Point mutants of a nanobody against ribosome-binding factor A

Target, ribosome-binding factor A from Endomicrobiia: MPLSYKRSVRVSELIQQTISSIVREMKDLDAGLVTVMGANLTDDLLSCKIYYSVLGSEEYKKKVAGILKRSTKQVRHKLALRLNLRCTPTISFVYDDSNERATKVFDMLQRIEEEKDKCIF

Starting binder, a 118-residue nanobody (VHH): EVQLVESGGGLVQPGGSLTLSCAASGFSGTFFYMAWYRQAPGKKRELVAGVYVDGMKDYMDSVKGRFTISRDNAKNSVYLQMNSLRAEDTAVYYCAASRGLSPDPDYWGQGTLVTVSS

Folding the sequences together gives this model.
Amino acid sequence: MPLSYKRSVRVSELIQQTISSIVREMKDLDAGLVTVMGANLTDDLLSCKIYYSVLGSEEYKKKVAGILKRSTKQVRHKLALRLNLRCTPTISFVYDDSNERATKVFDMLQRIEEEKDKCIF
Amino acid sequence: EVQLVESGGGLVQPGGSLTLSCAASGFSGTFFYMAWYRQAPGKKRELVAGVYVDGMKDYMDSVKGRFTISRDNAKNSVYLQMNSLRAEDTAVYYCAASRGLSPDPDYWGQGTLVTVSS
């Protein structure tokens, strides 16, 4: 079915967009400084990693990580309600440091080969 | 219990138009995904068009530009406007709906026959 490959992409995009909206509405975060970068749903559809970035001090980055970790069940619940899903994947937030690596051009970290199965949207 | 009921099928000449309608009952929410499938005699059932809860639409290549899918979330209904019909569009058309992320629909209608013949 030629449409089946598009469904996987569409589902990941909808999850990312919905989680991004949920995160922007969180009162204990500064919406301008926290960005949802992507969503990676497992093939069995049971879990989803949400990649995010934070602009700010290391102290603020740690605060955001703590807030997101404590909010995971609430975010999952809101995701289920907004997409009206019978079964919602578990959610984990993963910090995406790719902007920091791009900023540190002189570091040789960009030469480290990334895994082939990294997040695809 | 959830029921999907199709209507609008019939006999039409090549180049003609039909609108298929599907109404859902027994479900008070909004489906994550609604779609039209078709099955011609002796062939496998195939996805024709689908629409997600956010309004994003996908079409099989052979119907792109000729068919338009739309949904009315308030009525839990999905529609397929079929223009420029061809003999190869002859099939039983099935309405389908999903509450999950899996590509397999949770609910199916009984089907409505579309015949394109001169």
């Amino acid at each position: 079915m030629p449409l089946s490959y598009k469904r996987s992409v569409r589902v990941s995009e909808l999850i990312q967009q919905t989680i991004s909206s949920i995160v922007r509405e969180m009162k204990d975060l500064d919406a301008g400084l926290v960005t949802v970068m992507g969503a990676n749903l497992t093939d069995d559809l049971l879990s989803c990693k949400i990649y995010y970035s934070v602009l700010g001090s290391e102290e603020y980055k740690k605060k955001v990580a703590g807030i997101l970790k404590r909010s995971t069940k609430q975010v999952r619940h809101k995701l289920a309600l907004r997409l009206n899903l019978r079964c919602t994947p578990t959610i984990s937030f993963v910090y995406d440091d790719s902007n920091e690596r791009a900023t540190k051009v002189f570091d040789m970290l960009q030469r480290i080969e990334e895994e082939k199965d990294k997040c695809i949207f | 219990e959830v029921q999907l009921v199709e209507s609008g099928g019939g006999l039409v000449q090549p180049g003609g138009s039909l609108t298929l309608s599907c109404a859902a009952s027994g479900f008070s929410g909004t489906f994550f995904y609604m779609a039209w499938y078709r099955q011609a005699p002796g062939k496998k059932r195939e996805l024709v068009a689908g629409v997600y809860v956010d309004g994003m639409k996908d079409y099989m290549d052979s119907v792109k530009g000729r068919f338009t899918i739309s949904r009315d979330n308030a009525k839990n209904s999905v529609y397929l406007q079929m223009n420029s019909l061809r003999a190869e569009d002859t099939a039983v058309y099935y309405c389908a709906a999903s509450r999950g992320l899996s590509p397999d629909p949770d609910y199916w209608g009984q089907g409505t026959l579309v015949t394109v013949s001169s």

The site on the target took in a helical region near the N-terminus, including Leu3, Arg7, Arg10, Val11 and Leu14, and a helix and loop running from Arg82 through Leu83, Asn84 and Leu85 to Arg86. Leu41, Leu45 and Pro89 also contributed. Residues were numbered sequentially along each chain, without an antibody numbering scheme. Every structure and every effect on binding described here came from computation, not from experiment.

Each mutant was made from, and compared with, the parent sequence, meaning the best design up to that point.

With p.Leu101Glu, the binder was predicted to grip the target far worse. In the parent sequence, Leu101 of CDR3 lay against target Val11, Leu41, Leu85 and Pro89, and its backbone hydrogen-bonded to target Arg7. The mutant could not be placed on the target with confidence. Glutamate probably suited this nonpolar pocket poorly, since a carboxylate is costly to take out of water when nothing pairs with it.

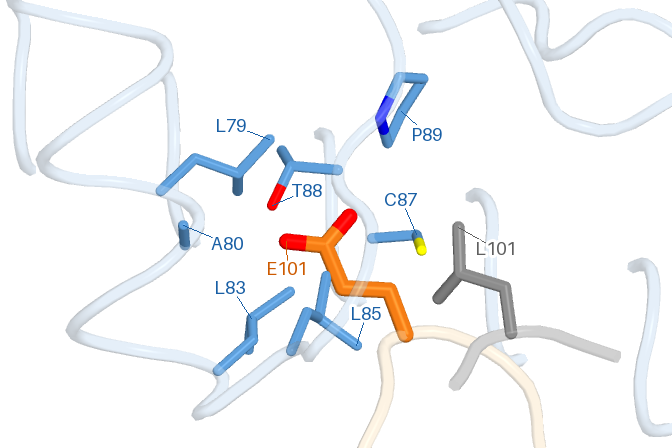
The p.Leu101Glu mutant laid onto the parent's pose, with the old side chain in gray, the new one in orange and target residues, including Leu83, Leu85 and Pro89, in blue. In every panel, a dashed line is a polar contact in that particular model; the description keeps to bonds found in a majority of the models.

For p.Gly100Phe, predicted binding deteriorated sharply relative to the parent sequence. Gly100 in CDR3 had only grazed target Arg7 and Leu85, and with phenylalanine there no reliable complex emerged. The loop may have lacked room for a ring, or needed a backbone shape that glycine adopts more easily than other residues.

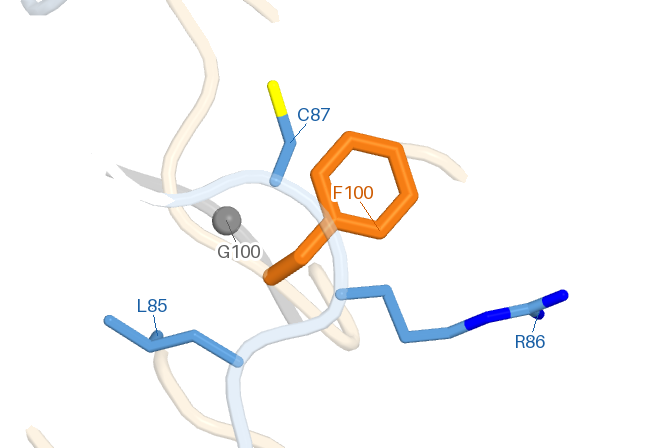
Close-up of p.Gly100Phe with target Leu85, Arg86 and Cys87.

The p.Ser102Gly mutant bound more strongly in the prediction and became the parent sequence. Serine and glycine made the same backbone hydrogen bond from this CDR3 position to target Arg7, so that bond did not need the hydroxyl. Nearby, binder Arg99 gained a hydrogen bond to the backbone of target Asn84. Glycine may have let the loop settle more comfortably against the site.

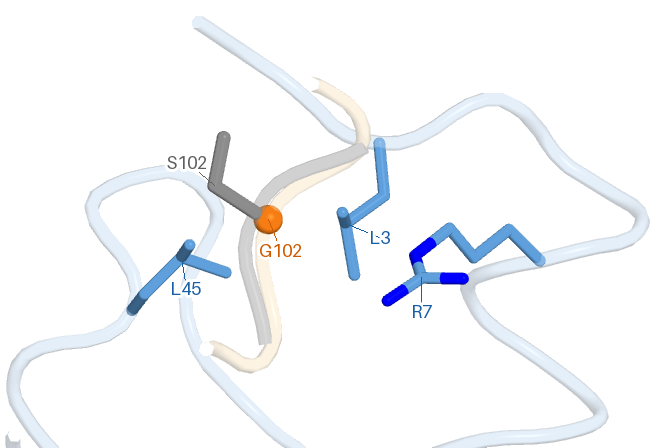
The p.Ser102Gly mutation, shown with target Leu3, Arg7 and Leu45.

With p.Asp106Pro, the binder was expected to bind less tightly. Asp106 in CDR3 had formed a salt bridge with target Arg86, whereas proline made no lasting contact. Binder Arg99 also lost a hydrogen bond to target Asn84, although binder Val53 came to rest against target Leu83. That extra packing apparently did not make up for removing the arginine's acidic partner.

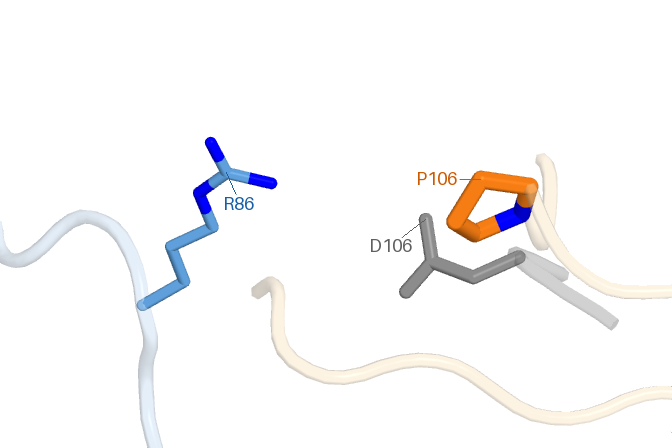
Close-up of p.Asp106Pro with target Arg86.

Where p.Leu101Asn was made, computed affinity fell steeply. Leucine's fit among target Val11, Leu41, Leu85 and Pro89 gave way to a model with no dependable binding arrangement. Asparagine is uncharged and close to leucine in size, which suggested that polarity was enough to spoil the fit even without a charge.

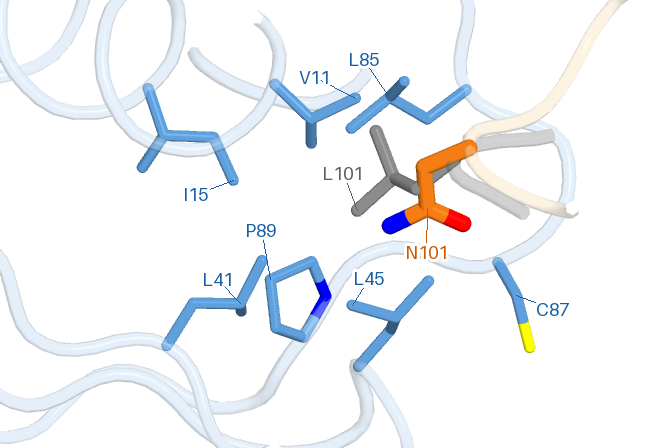
The p.Leu101Asn mutation among target residues including Val11, Leu41, Leu85 and Pro89.

After p.Phe32Gly, predicted affinity for the target worsened greatly. The ring of Phe32 in CDR1 had touched target Val11, Leu14, Leu83 and Leu85, bridging the two main segments of the site. With glycine, the binder's position became uncertain. The likely cause was the loss of a large nonpolar side chain that had shielded this patch from water.

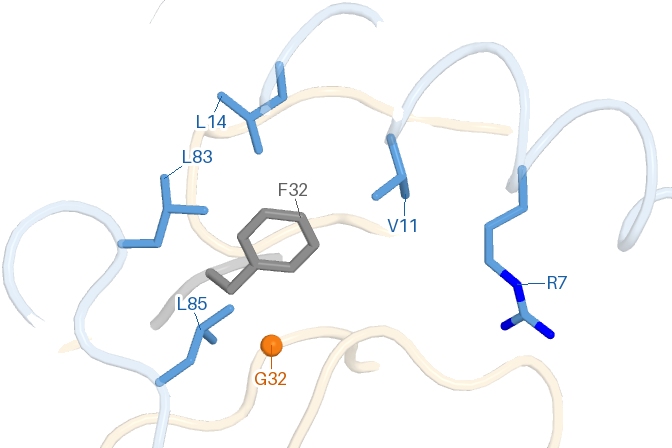
Close-up of p.Phe32Gly with target Arg7, Val11, Leu14, Leu83 and Leu85.

With p.Tyr33Arg, the modelled grip on the target was far worse. Tyr33 in CDR1 had rested against target Arg7, and the mutation replaced an aromatic neighbour, which arginine generally favors, with a like charge. Binder Arg99 lost its hydrogen bonds to target Asn84 and brought its charge near target Arg86. Binder Gly100 lost its backbone bond to target Arg7, while binder Pro103 gained contact with that residue. Repulsion in CDR1 seemed to have disturbed CDR3 as well.

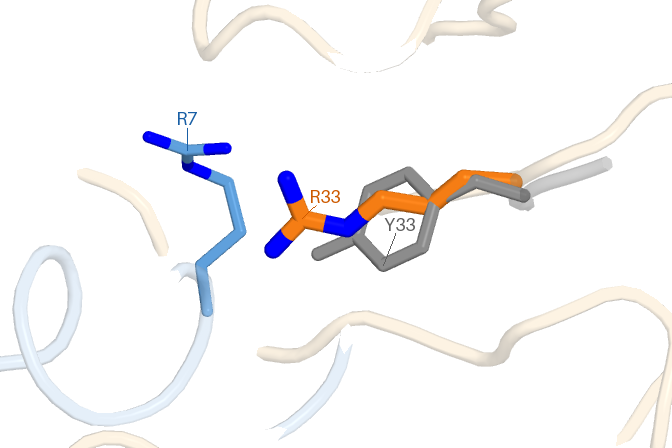
The p.Tyr33Arg mutation beside target Arg7.

For p.Gly102Trp, computed binding deteriorated severely. The glycine had hydrogen-bonded to target Arg7 through its backbone, but the tryptophan mutant yielded no trustworthy placement. Glycine had outperformed serine here and tryptophan fell far behind, an order consistent with tight space or with a turn that preferred no side chain.

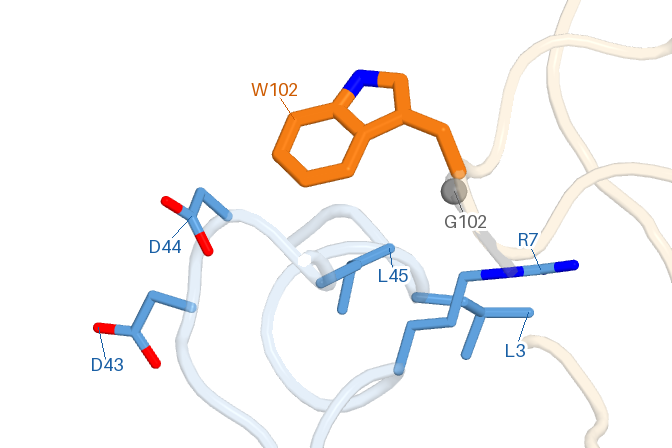
Close-up of p.Gly102Trp with target Leu3, Arg7, Asp43, Asp44 and Leu45.

The p.Tyr52Trp mutant was predicted to bind about as strongly as the parent sequence and was not kept. Tyr52 in CDR2 had hydrogen-bonded to target Arg7 and leaned on Arg10. Tryptophan spread over target Arg7, Arg10, Val11 and Leu14 but lacked that bond, and binder Arg99 lost its bond to the backbone of target Asn84. Broader packing may have roughly offset the lost polar contacts.

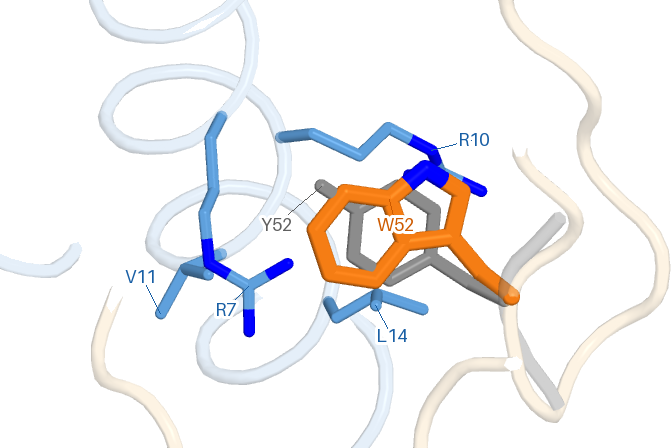
The p.Tyr52Trp mutation with target Arg7, Arg10, Val11 and Leu14.

With p.Met56Tyr, the binder was expected to bind about as tightly, and methionine stayed. Either side chain at this CDR2 position lay against target Arg10. In the mutant, binder Asp58 lost its packing and salt bridge with that arginine. The tyrosine ring may have compensated, but the contacts did not settle why the loss had so little effect.

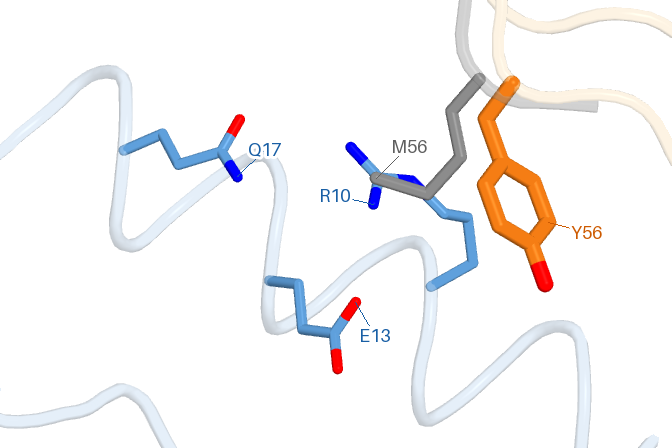
Close-up of p.Met56Tyr with target Arg10, Glu13 and Gln17.

Where p.Asp106Tyr was made, predicted affinity dropped a long way. The salt bridge to target Arg86 disappeared, and tyrosine found no stable contact in its place. Both replacements of Asp106 had removed the charge and both had fared worse, pointing to the ion pair as the useful feature. The contacts did not explain why tyrosine cost more than proline.

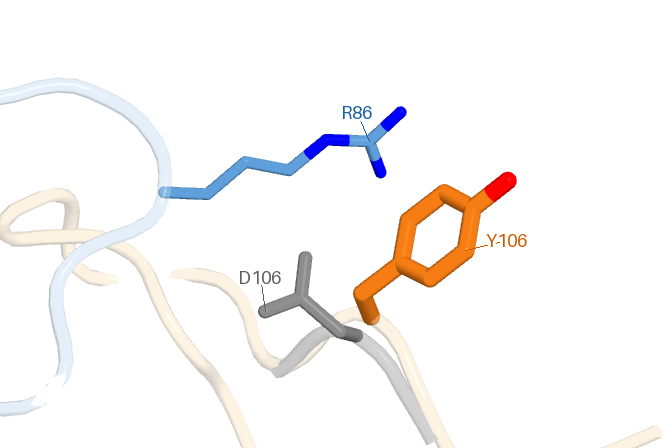
The p.Asp106Tyr mutation, shown with target Arg86.

After p.Leu101Ile, modelled affinity for the target worsened. Isoleucine kept the backbone bond to target Arg7 and the contacts with Val11, Leu85 and Pro89, but touched target Leu45 instead of Leu41. The hydrogen bonds from binder Arg99 to target Asn84 and from binder Gly100 to target Arg7 were lost. Staying nonpolar appeared to limit the damage, although branching next to the backbone probably changed how the loop sat.

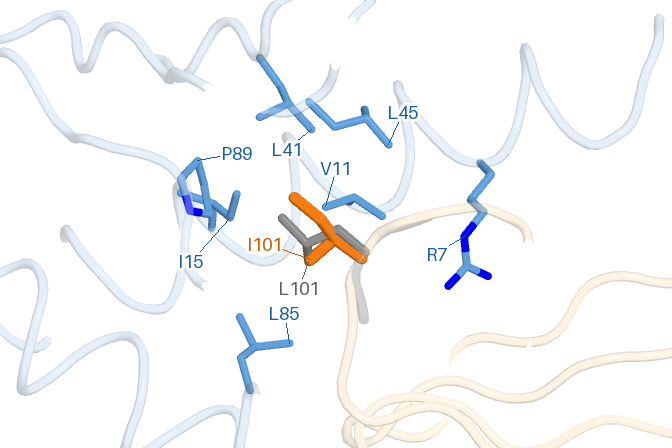
Close-up of p.Leu101Ile with target residues including Arg7, Val11, Leu41, Leu45, Leu85 and Pro89.

With p.Thr30Pro, the binder was predicted to grip the target better, and the mutation joined p.Ser102Gly in the parent sequence. Proline retained the backbone hydrogen bond that threonine had made from CDR1 to target Asn84. No new contact accounted for the gain, though proline may have stiffened the loop in a suitable shape. Binder Arg99 lost its hydrogen bonds to target Asn84, so those bonds were evidently not required for a favorable prediction.

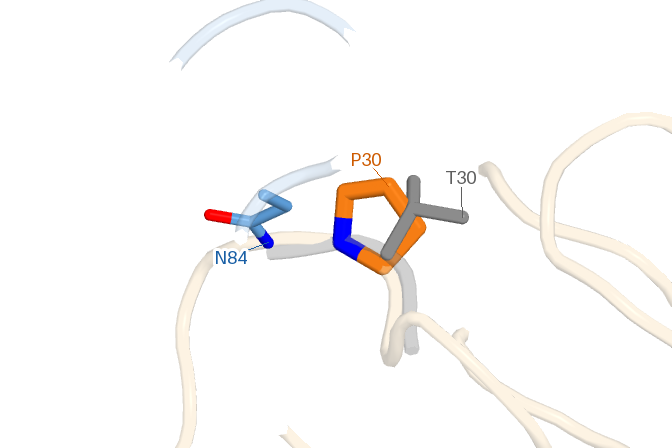
The p.Thr30Pro mutation beside target Asn84.

For p.Asp58Leu, predicted binding deteriorated heavily relative to the new parent sequence. Asp58 in CDR2 had contacted target Lys6 and Arg10 and formed a salt bridge with the latter. Leucine instead touched target Leu3, Lys6 and Arg7, while binder Tyr52 picked up target Val11. On this positively charged stretch, added nonpolar contact seemed a poor exchange for a complementary charge.

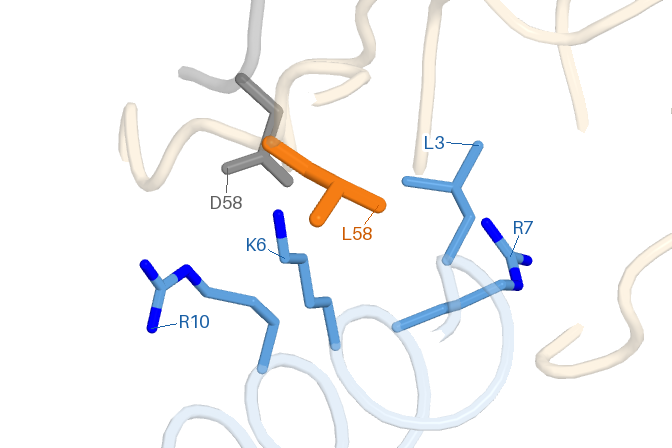
Close-up of p.Asp58Leu with target Leu3, Lys6, Arg7 and Arg10.

The p.Lys57Thr mutant bound about as strongly in the model, leaving the parent sequence unchanged. Lysine and threonine alike only brushed target Arg10. Although its CDR2 neighbours on either side engaged that arginine, this side chain appeared to contribute little.

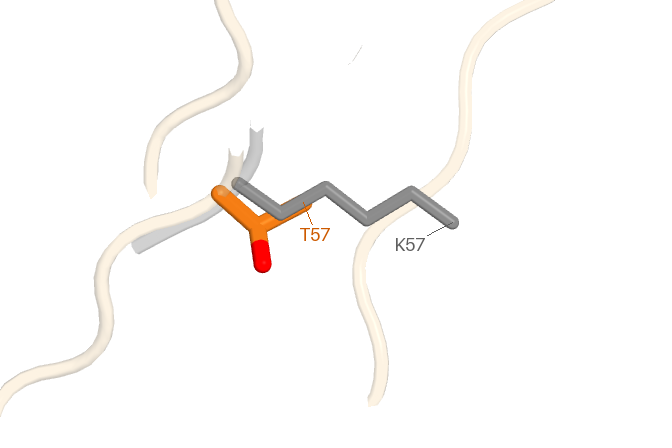
The p.Lys57Thr mutation, with no target residue near enough to be drawn.

With p.Leu101Lys, the binder was expected to bind far less tightly. Leucine had nestled against target Val11, Leu41, Leu85 and Pro89, whereas lysine gave no convincing complex. Its long hydrocarbon stem ends in a charge, which the pocket presumably could not accommodate. Acidic, neutral polar and basic side chains had thus all done much worse than leucine here.

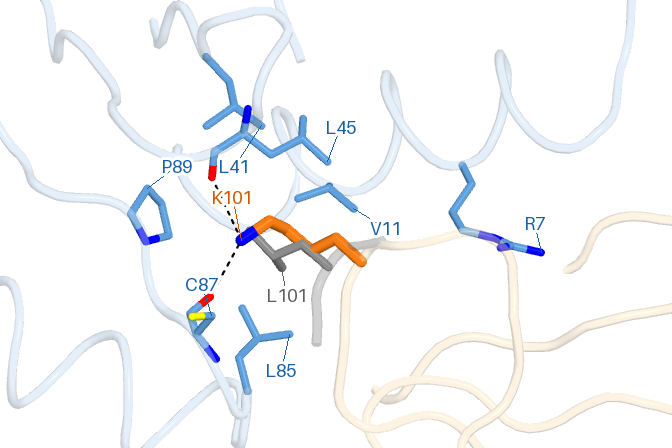
Close-up of p.Leu101Lys with target residues including Val11, Leu41, Leu45, Leu85 and Pro89.

Where p.Val53Ile was made, computed affinity climbed, and the mutation was carried into the parent sequence. Val53 in CDR2 had scarcely reached target Leu83, while isoleucine sat against it. The additional carbon probably closed a small gap at the edge of the nonpolar patch while preserving valine's branched shape.

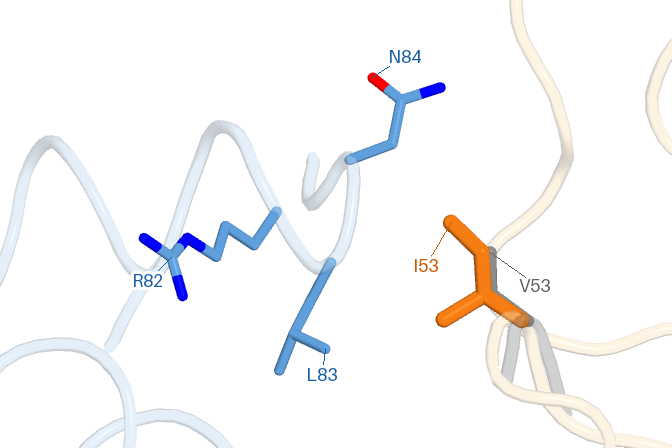
The p.Val53Ile mutation with target Arg82, Leu83 and Asn84.

After p.Asp54Gln, predicted affinity for the target was roughly maintained, and aspartate was retained. Both residues at this CDR2 position lay against target Leu14, and in the mutant binder Tyr52 gained contact with target Arg7. Unlike binder Asp58 and Asp106, this aspartate had formed no salt bridge with the target, which may be why its charge was dispensable.

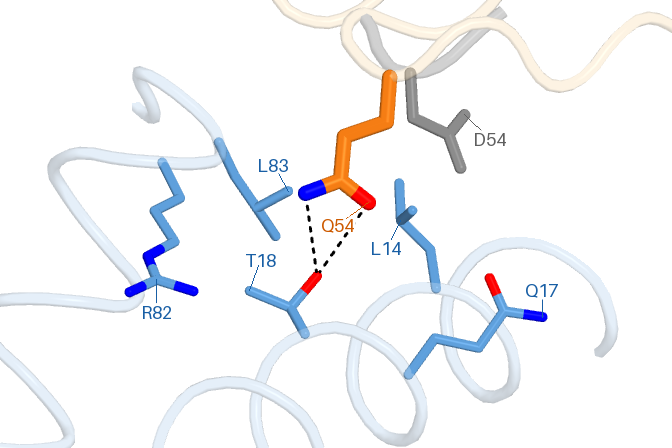
Close-up of p.Asp54Gln with target Leu14, Gln17, Thr18, Arg82 and Leu83.

The best design in the series carried p.Thr30Pro, p.Val53Ile and p.Ser102Gly. It ranked far above the starting binder in predicted binding, and its interface was modelled with confidence.

Final binder: EVQLVESGGGLVQPGGSLTLSCAASGFSGPFFYMAWYRQAPGKKRELVAGVYIDGMKDYMDSVKGRFTISRDNAKNSVYLQMNSLRAEDTAVYYCAASRGLGPDPDYWGQGTLVTVSS

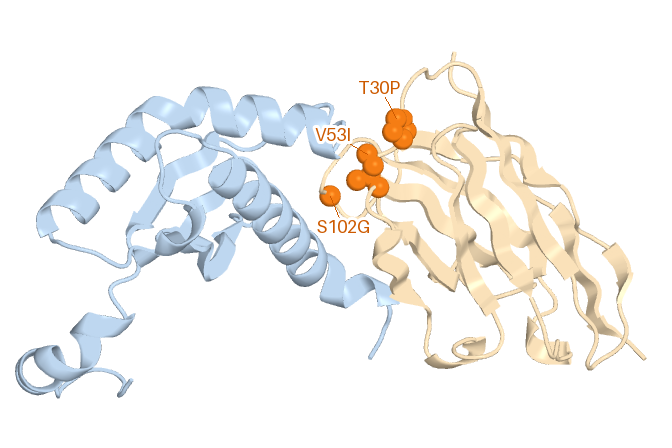
The whole final complex, with the target in pale blue, the binder in pale orange and the side chains that differ from the start as orange spheres.

Overall, the predictions favored a binder that covered the target's nonpolar patch and offered suitable partners to the surrounding arginines. Binder Leu101 filled the pocket of target Val11, Leu41, Leu85 and Pro89, where even isoleucine did less well. The ring of binder Phe32 covered the adjoining surface, and binder Ile53 added packing against target Leu83. Around this core, the models preferred acidic residues at binder positions 58 and 106, facing target Arg10 and Arg86, and the aromatic Tyr33 beside target Arg7. They also favored glycines at binder positions 100 and 102, whose backbones bonded to target Arg7, and proline at position 30, next to target Asn84.

Binder positions 52, 54, 56 and 57 each tolerated the one alternative tried, without predicted benefit. The changes the predictions argued against were polar or charged residues at 101, bulky side chains on either side of it, removal of the ring at 32, a positive charge at 33, and loss of the acid at 58 or 106.